Designing an antibody Fv against a bacterial putative zinc ribbon domain-containing protein

Target sequence: MDFCQSCGMPLENPGDHGTGSDGGIDNDYWCHCLVAGRFTEPDITMEEMIDKVVGYMENHADIPKGQARPMLVTFMPTLKRWKGEGYFPPTLKHKN

Starting VH and VL, each numbered sequentially along its own chain: VH: QVQLQESGPGLVKPSETLSLTCTVSGGKVLWNVLSWIRQPPGKGLEWIGYILLRRITKYNPSLRSRVTISVDTSKNQFSLKLSSVTAADTAVYYCARGWLTEYGYPSYLDIWGQGTMVTVSS VL: DIQMTQSPSSLSASVGDRVTITCQASQDVDGTVNWYQQKPGKAPKLLIYDASNLHTGVPSRFSGSGSGTDFTFTISSLQPEDIATYYCQQVTDENSTFGLGTKVDIK

Structure prediction before any mutation:
């Protein structure tokens, strides 16, 4: 199972894939994230993307309540789009 | 109701690889924080590691060079491989489901398998 | 690595007694300490999570408290079915560490 490298959406079917600058199928991104080699939301921050995807997951996935955000906080920084953003893990003092 | 069941060989020879599988029912392996824990006979619990979203892993530093945890979403299973075993790896092995803190770290383990005894012996 | 020092290693008490078990972390772990009960031949069972939260279905005689480095688990009135070994667990971004356990017996 592959994941969109921008939003983390599972890419389960061939039609889920976005398109490159040549119009060909892109293997890394979801069709609503990448069109013709360009991000549909080029200025969105990683934190804003997390907020957006949390809302979607809570309504459309079988995820226990309150677990979508912790999963995305861990997962989103590993995606190709966000690795170069200067991400730092949350400051862990074990409780804040 | 999520349930977990360990399976695998009960006897492994020294220097070989210990390989266990945990079957998840009543929930999807992808959406659960899944851990392996072991307990040598008569001793305490030792965390081995966890996997999240089939790709994010963290391992106990003392075991990290020998441990691989992986997921098979099509079978709704996750697995432990521990290489180069010795008698010190003899233990009951548990799989467990847990939850994350708000910061994305594993917290508590609320569902455990029954455990499976693995003996490392010639 | 964070070390968890759990005390005592064993204790015996009478039915109805208040039992107290402590765990001390080598570093500040906030409220990410959990408590488990394990009976012989059985898997551990979660009792208390995040220092003080009672897990669903756990009797109210069990409680936890503490923060920082010092954590306490209490059985307010020991019952015969509470004979078990109890473990604390802490979690950080790098590791998870269990205490060595406290064996609780009835006199």
């Amino acid at each position: 199972m592959d994941f969109c490298q921008s939003c983390g959406m599972p890419l389960e079917n061939p039609g889920d894939h976005g398109t490159g600058s040549d119009g060909g199928i892109d293997n890394d991104y979801w069709c609503h994230c990448l069109v013709a080699g360009r991000f549909t939301e080029p200025d969105i921050t990683m934190e804003e993307m997390i907020d957006k995807v949390v809302g979607y997951m809570e309504n459309h996935a079988d995820i226990p309540k309150g677990q979508a955000r912790p999963m995305l906080v861990t997962f989103m920084p590993t995606l190709k789009r966000w690795k170069g953003e200067g991400y730092f893990p949350p400051t862990l003092k074990h409780k804040n | 109701q999520v349930q977990l069941q360990e399976s695998g060989p009960g006897l492994v020879k020294p220097s070989e690889t210990l390989s266990l599988t945990c079957t998840v029912s009543g929930g999807k392996v992808l959406w659960n924080v899944l851990s392996w824990i072991r307990q040598p006979p008569g001793k305490g619990l030792e965390w081995i590691g966890y996997i999240l979203l089939r790709r994010i892993t963290k391992y106990n530093p003392s075991l990290r060079s020998r441990v691989t945890i992986s997921v098979d979403t099509s079978k709704n299973q996750f697995s432990l491989k521990l290489s180069s075993v010795t008698a010190a790896d003899t233990a009951v092995y548990y799989c467990a489901r847990g939850w994350l803190t708000e910061y994305g770290y594993p917290s508590y383990l609320d569902i455990w398998g029954q455990g499976t005894m693995v003996t490392v012996s010639s | 690595d964070i070390q968890m020092t759990q005390s005592p290693s064993s204790l015996s008490a009478s039915v109805g007694d208040r039992v107290t078990i402590t765990c001390q972390a080598s570093q500040d772990v906030d409220g990410t300490v959990n408590w488990y009960q394990q009976k012989p031949g059985k898997a551990p069972k979660l009792l208390i999570y995040d220092a003080s939260n009672l897990h669903t279905g756990v009797p109210s005689r069990f409680s936890g408290s503490g923060s920082g480095t010092d954590f306490t688990f209490t059985i307010s009135s020991l019952q015969p079915e509470d004979i078990a070994t109890y473990y604390c667990q802490q979690v950080t971004d790098e590791n998870s560490t269990f205490g060595l356990g406290t064996k609780v017996d009835i006199k």

All structures and binding effects described here are computed by a model, and none is an experimental measurement.

1. What happens when VH lysine 58, in CDR-H2, is changed to asparagine? Prediction: the variant is less likely to bind, by the model. Lys58 has no stable contact with the target, yet with a shorter, neutral amide in its place the complex cannot be modelled with confidence. The contacts do not explain this, and the starting design remains the parent.

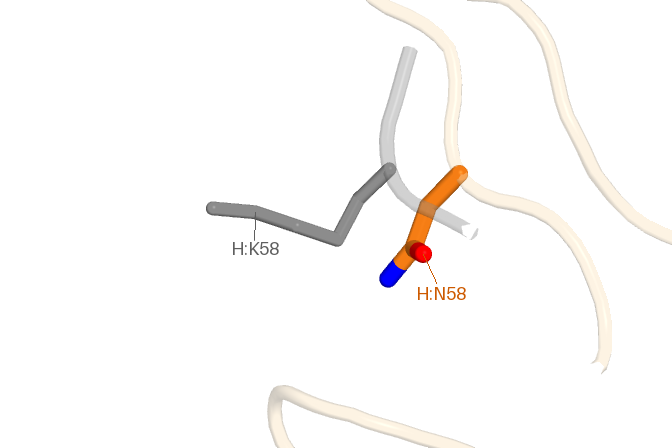
VH lysine 58 to asparagine, with no target residue near enough to draw; in the close-ups, old side chains are gray, new ones orange and target residues blue. These views use one predicted model apiece and draw its polar contacts as dashes; some don't hold up in repeat predictions, and the text doesn't count them.

2. How does VH leucine 30 to phenylalanine, in CDR-H1, fare? Prediction: it is inferior by the score. Leu30 rests against target Met1 and Phe3, whereas the Phe30 variant finds no reliable binding position. Both side chains are hydrophobic, so the larger, rigid ring may be the difficulty, though no trustworthy structure shows a clash. Leu30 stays.

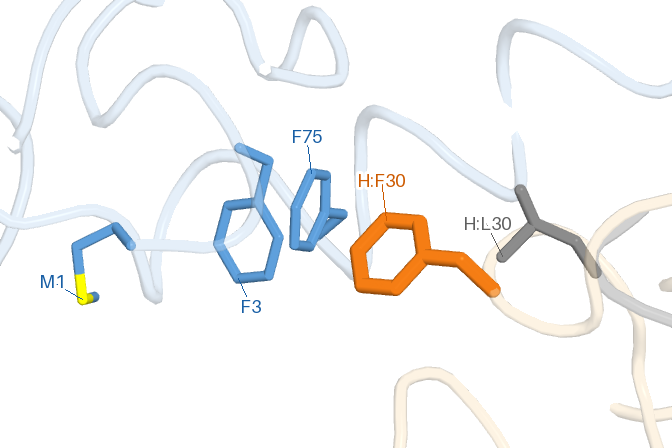
VH leucine 30 to phenylalanine, with target Met1, Phe3 and Phe75.

3. What comes of combining VH arginine 54 to leucine, VH leucine 100 to glutamine and VL threonine 92 to valine? Prediction: together they are expected to diminish binding. In the parent, VH Arg54 hydrogen-bonds to the backbone of target Met1 and lies against Met1 and Phe3. VH Leu100 bonds through its backbone to target Gln67 and covers Pro70 and Met71, while VL Thr92 has no lasting contact. The variant's placement is too uncertain to read. Losing a polar group at 54 or a hydrophobic one at 100 could matter, but neither can be blamed alone, and all three replacements are dropped.

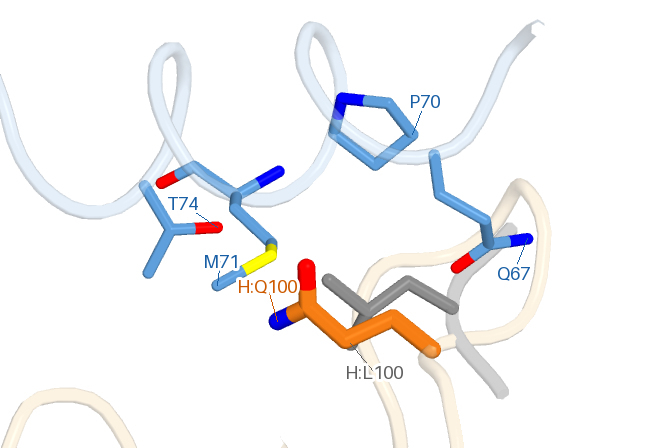
VH leucine 100 to glutamine, with target Gln67, Pro70, Met71 and Thr74.

4. What does VL aspartate 30 to glutamate, in CDR-L1, do? Prediction: the model rates this variant less likely to bind. Asp30 holds no consistent contact, and glutamate adds only a methylene group, yet the complex again loses its defined arrangement. Such sensitivity to a mild replacement suggests that the starting complex is only marginally settled. The parent is unchanged.

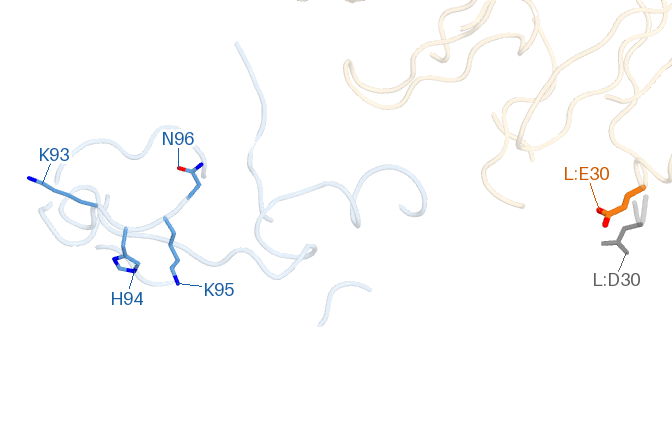
VL aspartate 30 to glutamate, with target Lys93, His94, Lys95 and Asn96.

5. What follows from VH glycine 98 to leucine, in CDR-H3? Prediction: it is expected to boost binding greatly. Gly98 has no regular contact, and Leu98 only grazes target Gln67. The gains appear elsewhere: VH Val33 and Leu53 now press on target Met71, and VH Ile56 reaches target Thr78. Leucine restricts the backbone and fills space that glycine leaves empty, so it probably steadies the loops against the target's helical surface. This variant becomes the parent.

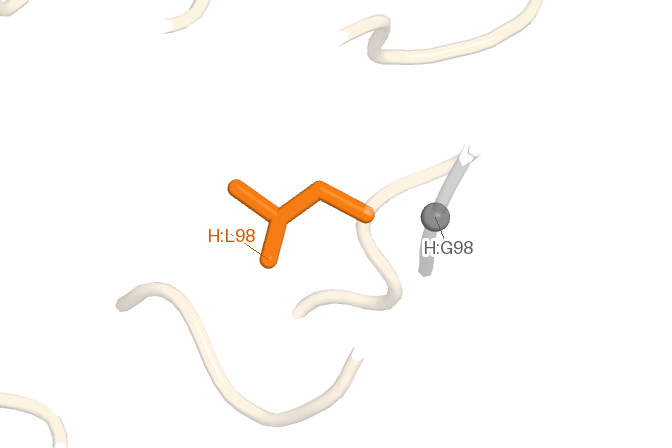
VH glycine 98 to leucine, with no target residue near enough to draw.

6. Does VL valine 29 to leucine, in CDR-L1, alter the picture? Prediction: the variant is about as likely to bind as the parent, by the model. Neither side chain keeps in touch with the target, so the extra carbon apparently has nothing to offer the interface. Val29 is retained.

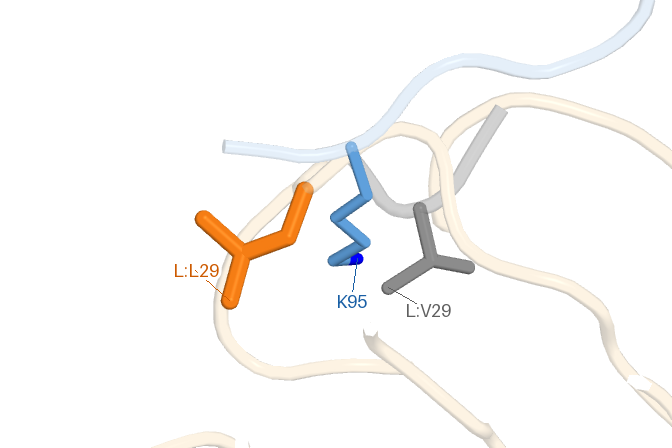
VL valine 29 to leucine, with the old binder overlaid on the new pose and target Lys95 drawn.

7. What about VL aspartate 93 to glutamate, in CDR-L3? Prediction: the two are level by the score. The negative charge sits on a longer arm, but neither residue finds a persistent partner on the target. The parent stands.

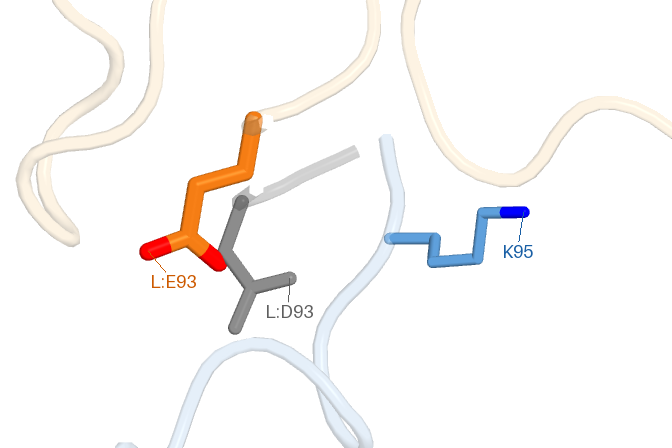
VL aspartate 93 to glutamate, with target Lys95.

8. How does VL aspartate 28 to glutamate, in CDR-L1, compare? Prediction: modelled binding hardly moves. Asp28 brushes target Lys93, and Glu28 loses even that. Opposite charges attract, but such a glancing encounter seems to be worth little. Asp28 stays.

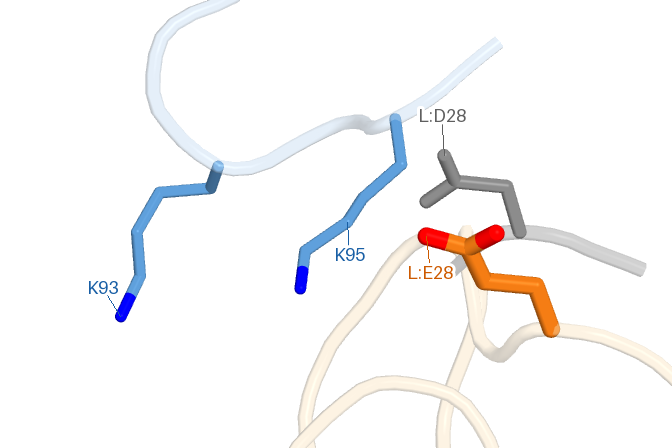
VL aspartate 28 to glutamate, with target Lys93 and Lys95.

9. What is the effect of VL threonine 32 to serine, in the same loop? Prediction: binding is expected to stay much the same. Serine keeps the hydroxyl and sheds a methyl group, trading a faint touch on target Leu92 for one on Asn96. Neither appears to bear much load, and the replacement is not kept.

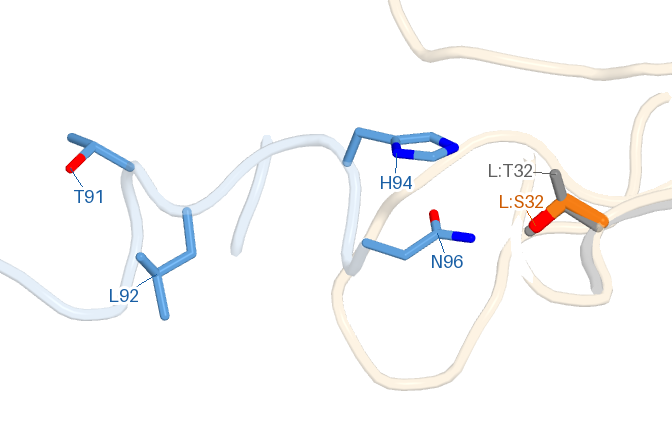
VL threonine 32 to serine, with target Thr91, Leu92, His94 and Asn96.

10. Where does VH lysine 28 to arginine, in CDR-H1, lead? Prediction: the variant is comparable to the parent by the score. Lys28 lies against target Asp62, while Arg28, also positive, only skims target Met1. Giving up the Asp62 contact at no evident cost suggests that it is dispensable. Lys28 remains.

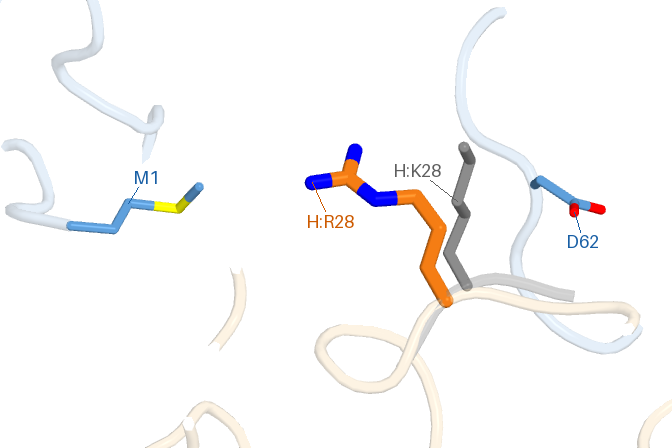
VH lysine 28 to arginine, with target Met1 and Asp62.

11. How does the model judge VH leucine 53 to methionine, in CDR-H2? Prediction: the variant is more likely to bind. Leu53 sits on target Met71 and Phe75; Met53 keeps both and adds Phe3. VH Asn32 also comes to rest on target Pro64. Methionine is longer, unbranched and flexible, which plausibly lets it span the hydrophobic patch shared by the target's helix and N-terminal loop. The variant, carrying VH Leu98 and Met53, is the new parent.

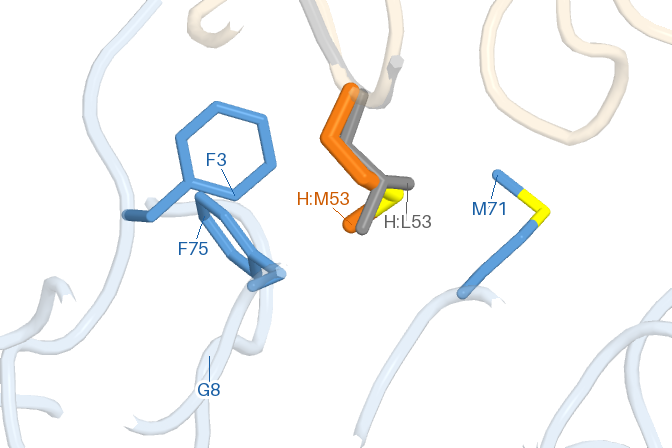
VH leucine 53 to methionine, with target Phe3, Gly8, Met71 and Phe75.

12. What results from VH tyrosine 103 to aspartate, in CDR-H3? Prediction: there is no clear change in modelled binding. The tyrosine leans on target Pro90 and Lys95, whereas the small, charged aspartate only just reaches Val73. An aromatic ring can look important and still be expendable, as this one near the target's C-terminal end seems to be. The parent keeps Tyr103.

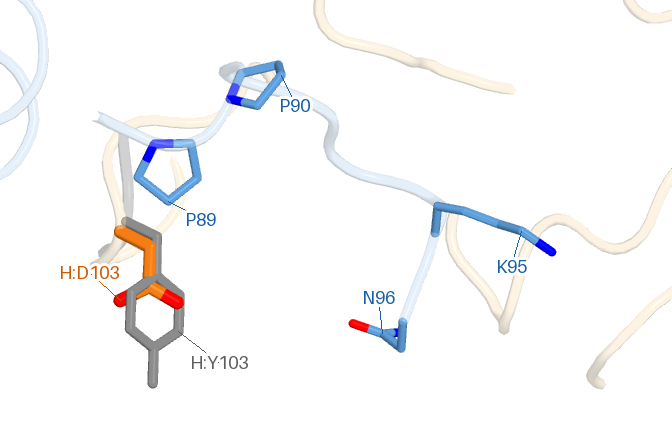
VH tyrosine 103 to aspartate, with target Pro89, Pro90, Lys95 and Asn96.

13. What does VH lysine 58 to asparagine do in the present parent? Prediction: it makes no real difference by the score. Neither residue engages the target. The same replacement unsettles the starting design in variant 1, so its effect seems to depend on how securely the rest of the interface is seated. It is not adopted here.

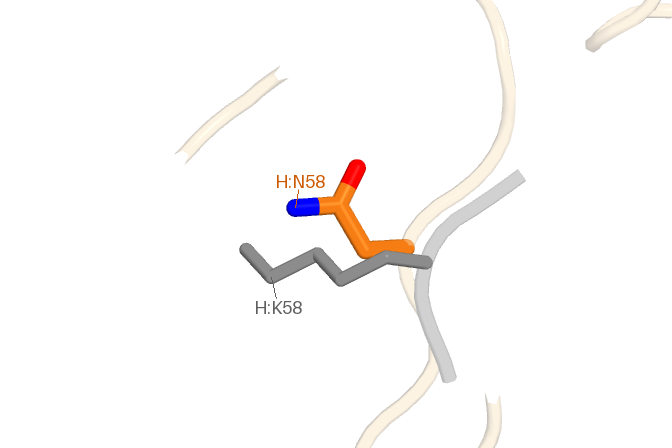
VH lysine 58 to asparagine, with no target residue in drawing range.

14. How do VH lysine 28 to glutamate, VH tyrosine 103 to serine and VL aspartate 30 to threonine act together? Prediction: the variant is roughly as likely to bind, by the model. VH Lys28 lightly touches target Asp62 in this parent, and Glu28 puts a like charge beside it. VH Ser103 gives up target Pro90 and Lys95 for a slight touch on Val73. VL Thr30 loses the aspartate's contact with target Lys93, and VH Tyr105 comes away from target Leu92. Effects could cancel, but the result agrees with variants 10 and 12 in marking these contacts as peripheral. The parent stands.

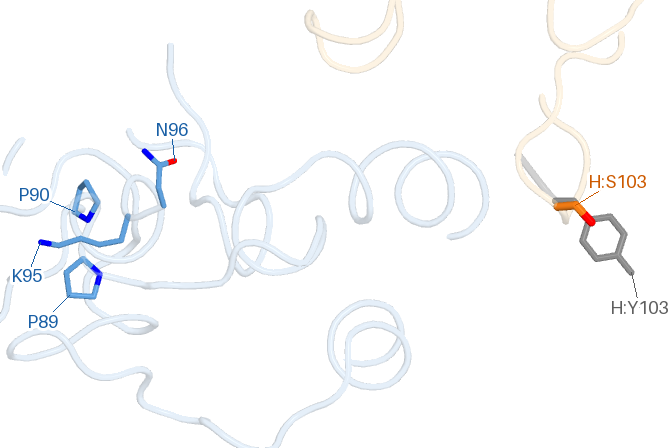
VH tyrosine 103 to serine, with target Pro89, Pro90, Lys95 and Asn96.

15. What happens with VH arginine 54 to glutamate, VH lysine 58 to asparagine and VL asparagine 53 to lysine? Prediction: the combination is superior by the score. In this parent, VH Arg54 lies against target Met1 and Phe3 without its earlier hydrogen bond. Glu54 keeps both contacts and bonds to the Met1 backbone, where a carboxylate can accept a hydrogen from nitrogen. VH 58 and VL 53 make no firm contact before or after. Glu54 is a plausible contributor, but no variant isolates it, so the credit belongs to the set. All three pass into the new parent.

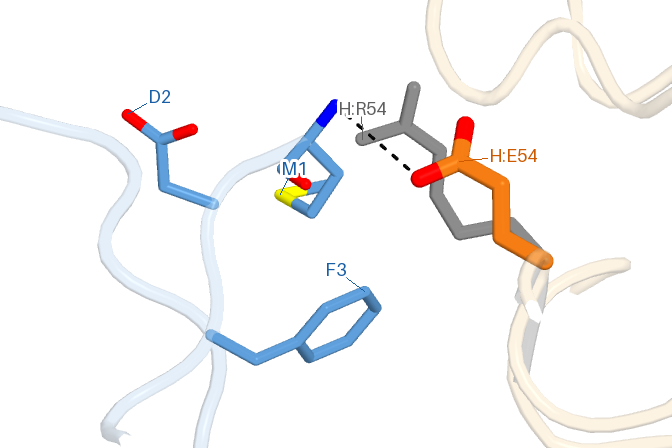
VH arginine 54 to glutamate, with target Met1, Asp2 and Phe3.

16. What does VH leucine 100 to threonine, in CDR-H3, bring? Prediction: it is expected to diminish binding. Thr100 preserves the backbone hydrogen bond to target Gln67 and adds another bond to that residue, but loses leucine's hold on Pro70 and Met71. The extra bond apparently cannot repay the lost hydrophobic burial. Variant 3, with polar glutamine here, is consistent with this, though it carries other replacements. Leu100 stays.

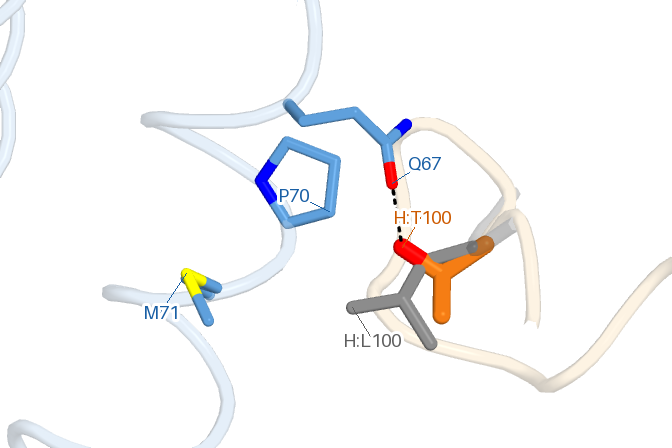
VH leucine 100 to threonine, with target Gln67, Pro70 and Met71.

The best design overall is variant 15, which the model finds far more likely to bind than the start and places with confidence. It carries VH Met53, Glu54, Asn58 and Leu98, and VL Lys53.

Final sequences: VH: QVQLQESGPGLVKPSETLSLTCTVSGGKVLWNVLSWIRQPPGKGLEWIGYILMERITNYNPSLRSRVTISVDTSKNQFSLKLSSVTAADTAVYYCARLWLTEYGYPSYLDIWGQGTMVTVSS VL: DIQMTQSPSSLSASVGDRVTITCQASQDVDGTVNWYQQKPGKAPKLLIYDASKLHTGVPSRFSGSGSGTDFTFTISSLQPEDIATYYCQQVTDENSTFGLGTKVDIK

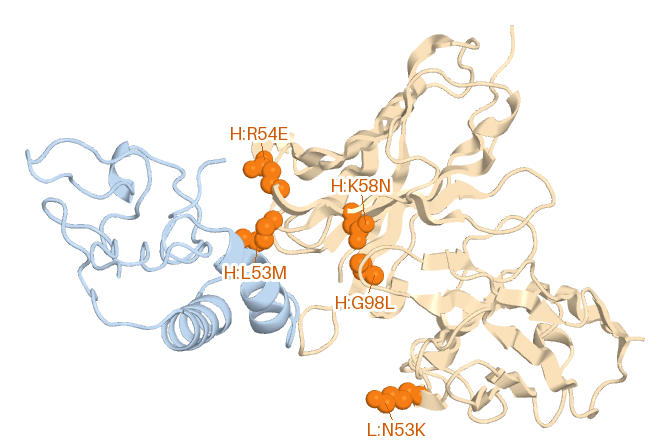
The whole final complex, with the target pale blue, the binder pale orange and side chains that differ from the start as orange spheres.

What, then, does this target want? The predictions favor a VH-led interface with hydrophobic side chains over the target's helical Pro70, Met71, Thr74, Phe75 and Thr78 and nearby Phe3. VH Val33, Leu52, Ile56 and Leu100 supply much of that cover, with a flexible methionine at 53 linking Phe3 to the helix and leucine at 30 against Phe3. Leucine at VH 98 is strongly favored over glycine, probably as support. VH Trp31 spreads over target Pro10, Met57 and Ala61 to Ile63, and VH Trp99 over Pro64 and Gln67, though neither tryptophan is varied.

Polar contacts in the favored design often involve backbone atoms. VH Glu54 and Arg55 bond to the backbone of target Met1, and the backbones of VH Leu100 and Gly104 bond to target Gln67 and Thr74. The predictions argue against a small polar residue at VH 100 and, at least in the starting design, phenylalanine at VH 30. They show little to gain from the replacements tried at VH 28, VH 103 and in CDR-L1 and CDR-L3.